Researcher: The target is D,D-heptose 1,7-bisphosphate phosphatase from unclassified Elusimicrobiota, possibly just one domain of it.

Target sequence: MAKQNKRNRAVFLDRDGTIIAERNYLRRVKDVKLLKGSVEAMKLLKALGYKLIIVTNQSGIGRGYLTENKLAQIHKYLLKLLKSKGVKIDGIYYCPHHPDEKCACRKPNTELVKLARDRFNLDLKKSFTVGDHTGDFRLGRNMGGKGIFVKSGHWKHEQKKIDASGGAVRPDYTAANILAAAKLIERVS

The starting design is a 93-residue minibinder: MSEDEKKEKRYERALRRILKFYKKNYPGSRIEFEVTIFMDGKPPQKVTVKDSEEALSSFSSYLSKLDVSSLSLEVVIYMPDGEKIVFYGVKLS

Here is the predicted structure of the unmutated complex.
Amino acid sequence: MAKQNKRNRAVFLDRDGTIIAERNYLRRVKDVKLLKGSVEAMKLLKALGYKLIIVTNQSGIGRGYLTENKLAQIHKYLLKLLKSKGVKIDGIYYCPHHPDEKCACRKPNTELVKLARDRFNLDLKKSFTVGDHTGDFRLGRNMGGKGIFVKSGHWKHEQKKIDASGGAVRPDYTAANILAAAKLIERVS
Amino acid sequence: MSEDEKKEKRYERALRRILKFYKKNYPGSRIEFEVTIFMDGKPPQKVTVKDSEEALSSFSSYLSKLDVSSLSLEVVIYMPDGEKIVFYGVKLS
């Protein structure tokens, strides 16, 4: 067999409704609020050796509700807040497009995780997605990894999509929140 | 102005706008763009573009030699304390 460098593993985290409180097009730094258990979850995942990468759909930019500069300010604050609590995020990847543009980067499309794969030398088969939308766990399955659905944020109306699918659209795992998802990853990895 | 010149100049202006935004938000940082260049019927190319006038101008000149359909962009931010902490996926067409 050809010699290969050991590849890294990642947990791809949704931002809104998973790490921070959902604000329906968050556009003010002052509205950034960590969800209970987020810091503990991310510390556990880092201790397990995972890269932590945020992947978020930010259609508010394409819809004209916020600017790229405002999003950068929000992410600067979020990264500073997490660092002050002992958490380092390895990357933030976002899709700015209006859904009608049918871009290649809006979750559950895999463009963003493939960019991260190349940058961080990731084994996507050993990696997870975590989020409160069907697009998050579908991203996990589409990339060849595992998708974890969390029952935080907007999970209830996403659950309706899962139920209506008759089993065709389902996560690999379901967890109460990001901390429960991190503990699940610890058990199965 | 030719459409080809306008296209690579339009991409250059976009990178300069993005650079300005991130320099303002991360003072004292050094910024690199990791660019994936998509061309119809050809494999994508990856290029690193540093945050200098020479690099941006050279990149624009390089693009003028290619039949570019779109760009995908990662923004790599090197903080003064040596931390490399932020990547963004941005698509330009």

How does it sit on the target?

Modeller: Every structure and binding outcome here is computed, and none is measured. The binder's first helix and the following loop lie against a target helix, with F21 on target N69, Y22 on A72 and Y26 on K76. Binder N25 hydrogen-bonds to N69 and makes a backbone hydrogen bond with K76.

In the binder's fourth strand, Y88 pairs backbone to backbone with target I92 and packs on Y94. Binder E74 hydrogen-bonds to target Y93. Salt bridges join binder E34 and E74 to target R119, binder K46 to D118, and binder D81 and E83 to K83.

Researcher: Categorise the binder substitution F21→M: affinity-enhancing, affinity-reducing or affinity-neutral.

Modeller: Predicted to be affinity-enhancing, by a large margin. In the first helix, phenylalanine packs on target N69, whereas methionine reaches E68 and A72 as well. A flexible, unbranched side chain probably follows this helical surface better than a rigid ring. M21 is carried forward.

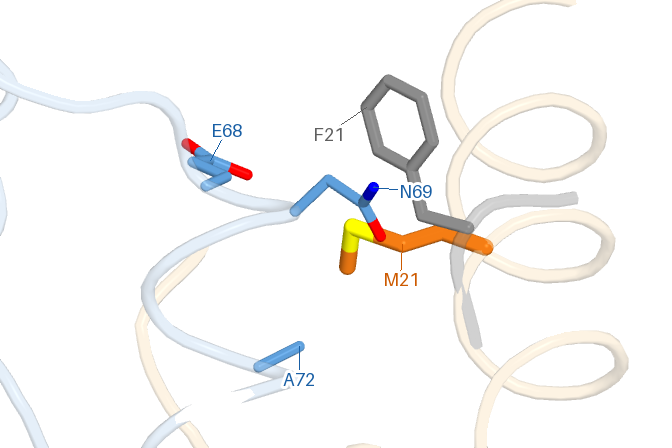
F21→M beside target E68, N69 and A72, with the old side chain gray, the new one orange and target residues blue. Throughout, dashed lines are the polar contacts of just the one model drawn; the text goes by what most predictions agree on, which may be fewer bonds.

Researcher: Is this binder improved by R17→E together with N25→S?

Modeller: It appears not; predicted binding worsens. Position 17 in the first helix has no steady target contact with either residue. At 25, serine keeps the backbone hydrogen bond with target K76 but loses the bond to N69, presumably because it is too short. That may be the cost, though the charge reversal at 17 could also matter. Neither substitution is kept.

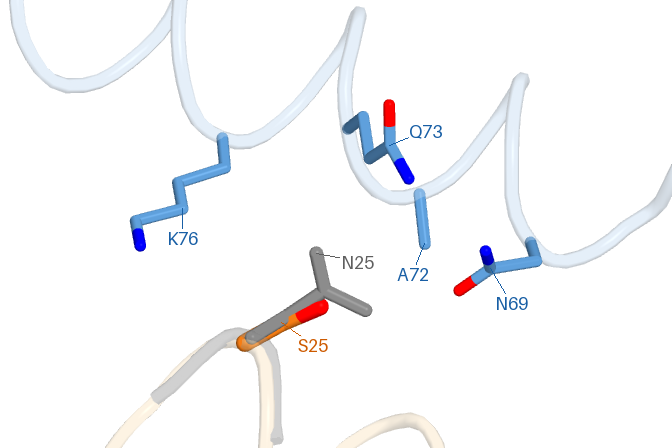
N25→S with target N69, A72, Q73 and K76.

Researcher: How does a design with Y22→E and F87→E compare in affinity with the best design so far?

Modeller: It is predicted to fall far short. Binder F87, in the fourth strand, rests on target L79 and I92, while glutamate only grazes them. Position 22 makes little contact either way. The pose shifts, and binder N25 loses its bond to target N69. Putting a charge against a hydrophobic patch is a likely cause, but the two substitutions cannot be separated, and both are dropped.

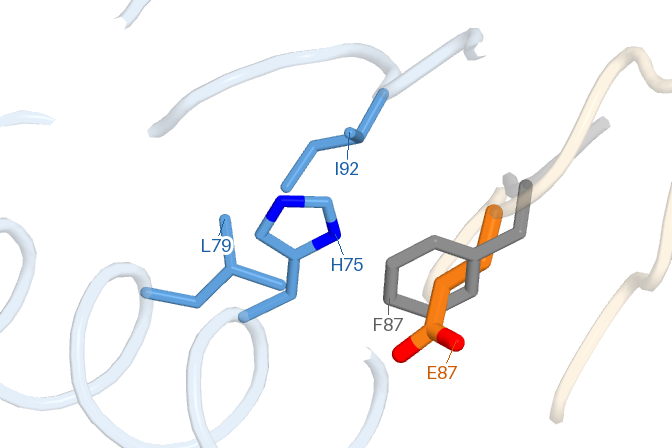
F87→E with target H75, L79 and I92.

Researcher: Say what N25→R does to the interaction with the target.

Modeller: It loosens the modelled interaction greatly. Arginine still hydrogen-bonds to target N69 and adds packing on Q73, but the backbone bond with K76 goes, as does a salt bridge from binder K91 to target E111. A long, positive side chain may sit poorly so near K76. Asparagine, compact and neutral, seems a better fit than either replacement, and it stays.

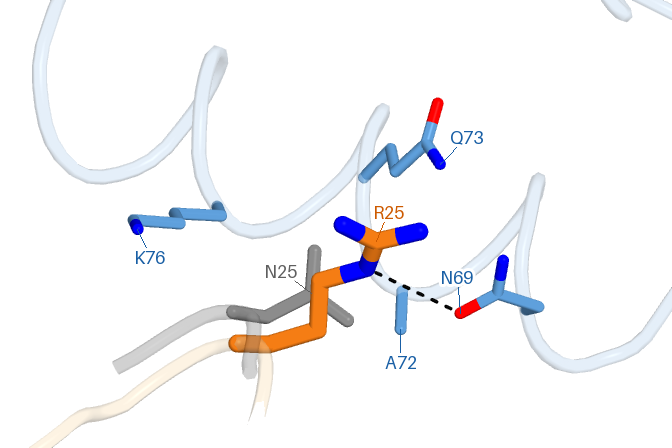
N25→R with target N69, A72, Q73 and K76.

Researcher: Does a design with E74→Q and I85→F retain less affinity than the best design so far?

Modeller: No, it is predicted to hold more. In the third strand, glutamine keeps the hydrogen bond and packing with target Y93 but gives up the salt bridge to R119. In the fourth, phenylalanine packs on target L79 as isoleucine did, with a broader hydrophobic face.

Farther along, binder V90 gains a backbone hydrogen bond with target Y94, and binder K91 gains one with E68 and packs on P96. The N25 bond with target K76 and the K91 bridge to E111 are lost. The loop may be seating better, though neither substitution can take the credit alone. Both are carried forward.

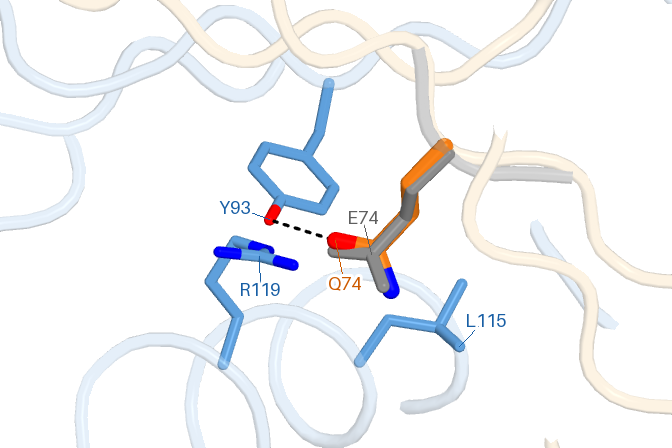
E74→Q with target Y93, L115 and R119.

Researcher: Categorise Y88→S combined with K91→F.

Modeller: Affinity-reducing, in the prediction. Serine at binder position 88 keeps the backbone pairing with target I92 and Y94 and the packing on Y93, but loses tyrosine's contacts with E111, L112 and L115. Binder K91 has a backbone hydrogen bond with target E68, packing on P96 and a salt bridge to E101, whereas phenylalanine finds no lasting contact. Either loss could be responsible, and the pair is set aside.

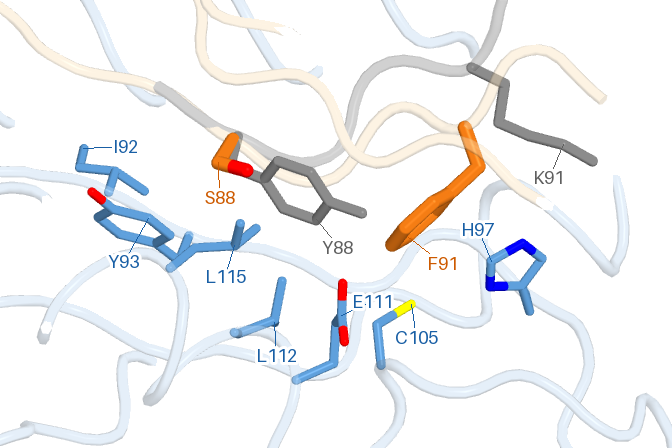
Y88→S and K91→F with target I92, Y93, H97, C105, E111, L112 and L115.

Researcher: Is the binder improved by Y26→R?

Modeller: It appears not; predicted binding worsens sharply. Tyrosine, in the loop after the first helix, packs on target K76. With arginine, the binder cannot be placed with confidence, so there are no new contacts to read. An aromatic ring can lie along a lysine's hydrocarbon stem, while another positive charge would plausibly be repelled. Y26 stays.

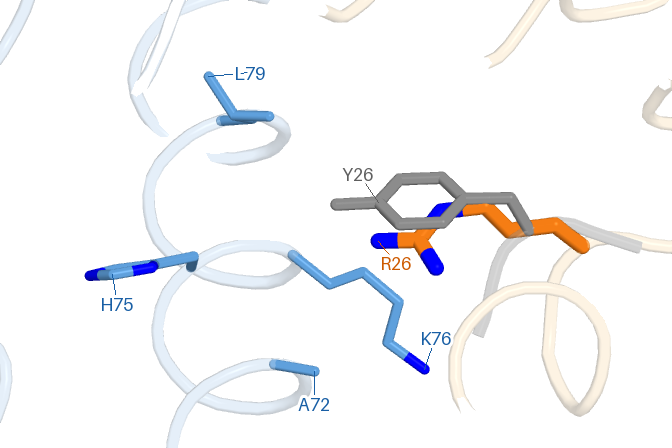
Y26→R, laid onto the earlier design's pose, with target A72, H75, K76 and L79.

Researcher: How does K91→G compare with the best design so far?

Modeller: Its predicted affinity is much lower. Glycine keeps none of lysine's steady contacts with target E68, P96 and E101, and binder Y88 loses its backbone pairing with target Y94. Lysine probably anchors this loop, offering a stem to the proline and a charge to the glutamate. That would also fit the earlier design containing K91→F. The lysine is retained.

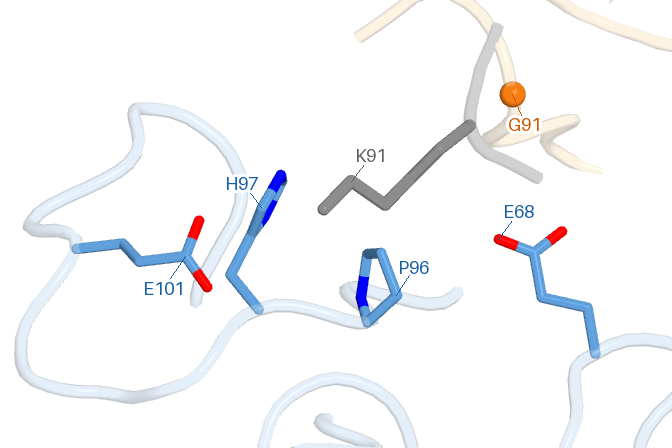
K91→G with target E68, P96, H97 and E101.

Researcher: Say what M21→L does to the interaction.

Modeller: It is expected to loosen it. Leucine packs on target E68 and N69 but misses A72. Backbone bonds from binder K84 to target K88 and from binder V86 to target D90 also disappear. Hydrophobicity alone seems insufficient here: branched leucine, like phenylalanine, may adapt to the helix less well than methionine, which remains.

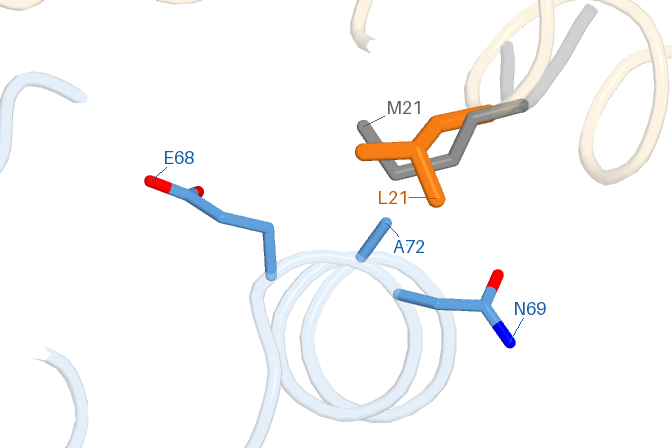
M21→L with target E68, N69 and A72.

Researcher: Does the E83→L design retain less affinity than the best design so far?

Modeller: Yes, far less, as modelled. Binder E83, in the fourth strand, packs on target K83 and forms a salt bridge with it. Leucine touches target K83 and K88 but cannot pair with their charges. Neighbouring backbone bonds are lost too, and binder F87 comes off target L79. The salt bridge may help hold this end of the strand in place, and E83 stays.

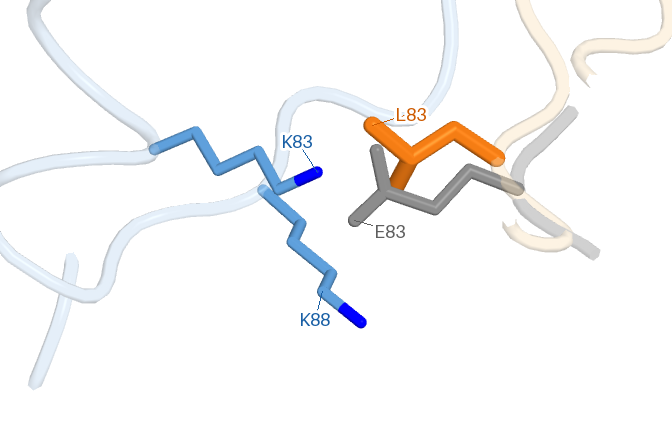
Binder E83→L with target K83 and K88.

Researcher: Categorise G89→D.

Modeller: Predicted to be strongly affinity-reducing. This loop glycine only brushes target E68, Y94 and P96, and aspartate brushes just Y94. Those light contacts say little, but the preceding strand suffers: binder Y88 loses its pairing with target Y94, and V86 loses D90 and Y93. The loop may need glycine's small size or backbone freedom, so it is kept.

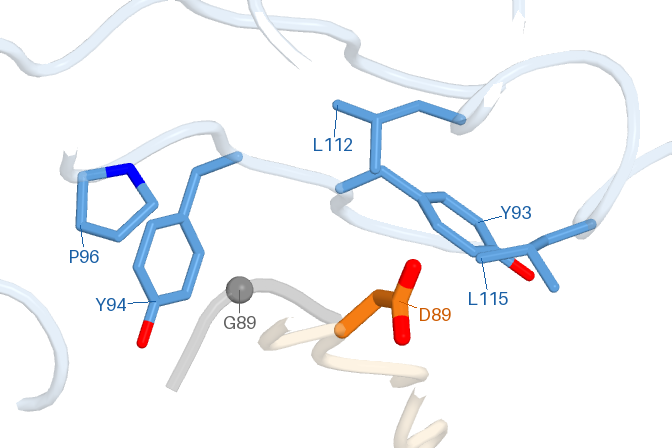
G89→D with target Y93, Y94, P96, L112 and L115.

Researcher: Is the binder improved by E34→I?

Modeller: It appears not; predicted binding becomes much worse. In the first strand, glutamate's salt bridge to target R119 gives way to simple packing on that arginine, and binder K84 loses its backbone bond with target K88. A purely aliphatic side chain may be a poor partner for the arginine's charged tip. E34 remains.

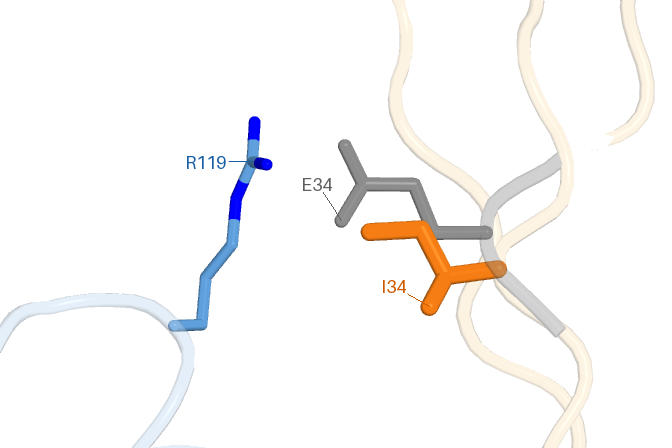
E34→I with target R119.

Researcher: How does Y88→G compare with the best design so far?

Modeller: It is predicted to outperform it. Glycine keeps the backbone pairing with target I92 and Y94 while shedding tyrosine's packing on Y93, L112 and L115 and its hydrogen bond to E111. Binder S72 now bonds to target E111, Y22 packs on A72, and N25 regains K76. Binder D81 loses its bridge to target K83, and V86 loses D90 and Y93.

Removing the ring may let the binder settle more comfortably, though the contacts do not fully explain the gain, since several of these shifts also appear in poorer designs. The result makes K91→F the likelier cause of the earlier paired setback, although serine was never tried alone. G88 is carried forward.

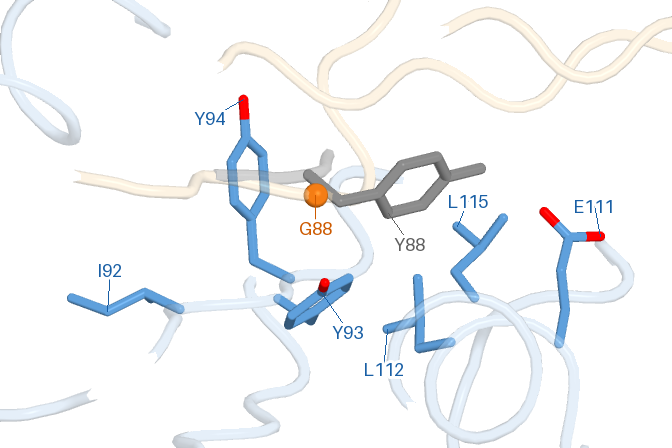
Y88→G with target I92, Y93, Y94, E111, L112 and L115.

Researcher: Say what E83→D does to the interaction.

Modeller: Nothing notable; the predicted interaction holds. The shorter aspartate loses the packing on target K83 but preserves the salt bridge. Since leucine offered packing without charge and fared poorly, the negative charge seems to be what matters. With no clear gain, E83 stays.

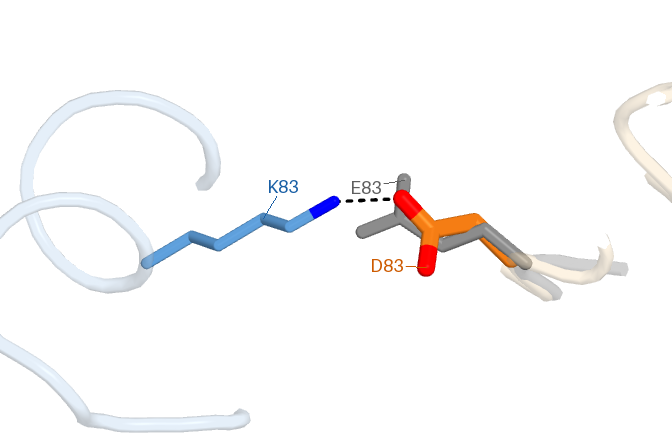
Binder E83→D with target K83.

Researcher: Does the E34→Y design retain less affinity than the best design so far?

Modeller: No, it is predicted to retain about the same. Tyrosine packs on target R119 in place of the salt bridge, while binder Q74 gains a hydrogen bond to R119 and V86 regains packing on Y93. The bridge is therefore replaceable. An aromatic face may suit arginine as isoleucine does not, although isoleucine was tried before Y88→G. E34 is kept.

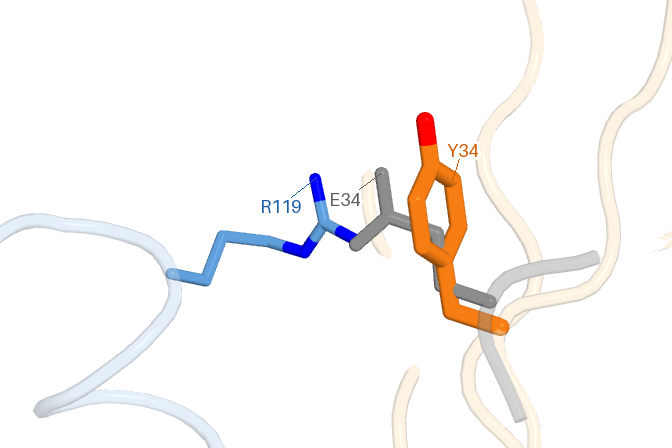
E34→Y with target R119.

Researcher: Which design is best overall?

Modeller: The one carrying F21→M, E74→Q, I85→F and Y88→G. It is predicted to bind far better than the start, with a confidently modelled interface.

Final sequence: MSEDEKKEKRYERALRRILKMYKKNYPGSRIEFEVTIFMDGKPPQKVTVKDSEEALSSFSSYLSKLDVSSLSLQVVIYMPDGEKFVFGGVKLS

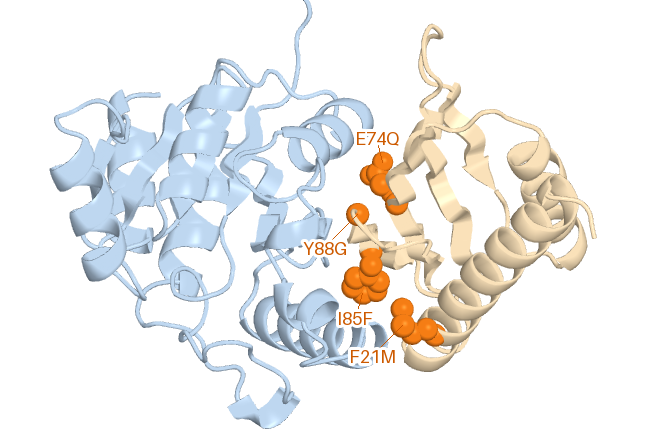
The final complex, with the target pale blue, the binder pale orange and side chains that differ from the start as orange spheres.

Researcher: What does this target want from a binder?

Modeller: The predictions favor a strand paired with target I92 and Y94, flanked by hydrophobic side chains such as binder F85 and F87 over L79 and I92. They favor glycine at binder positions 88 and 89, followed by K91 against target P96. Along the target helix spanning E68 to K76, they favor flexible methionine at binder 21, compact, polar asparagine at 25 and aromatic tyrosine at 26.

At the edges, binder 83 does best with an acid facing target K83, and 34 with glutamate or tyrosine facing R119. Neutral glutamine at 74 serves target Y93, though it was tried only alongside F85.

The predictions disfavor arginine near target K76, aliphatic replacements for the acids at 34 and 83, aspartate at 89, loss of the lysine at 91 and, less certainly, charge against the L79 and I92 patch.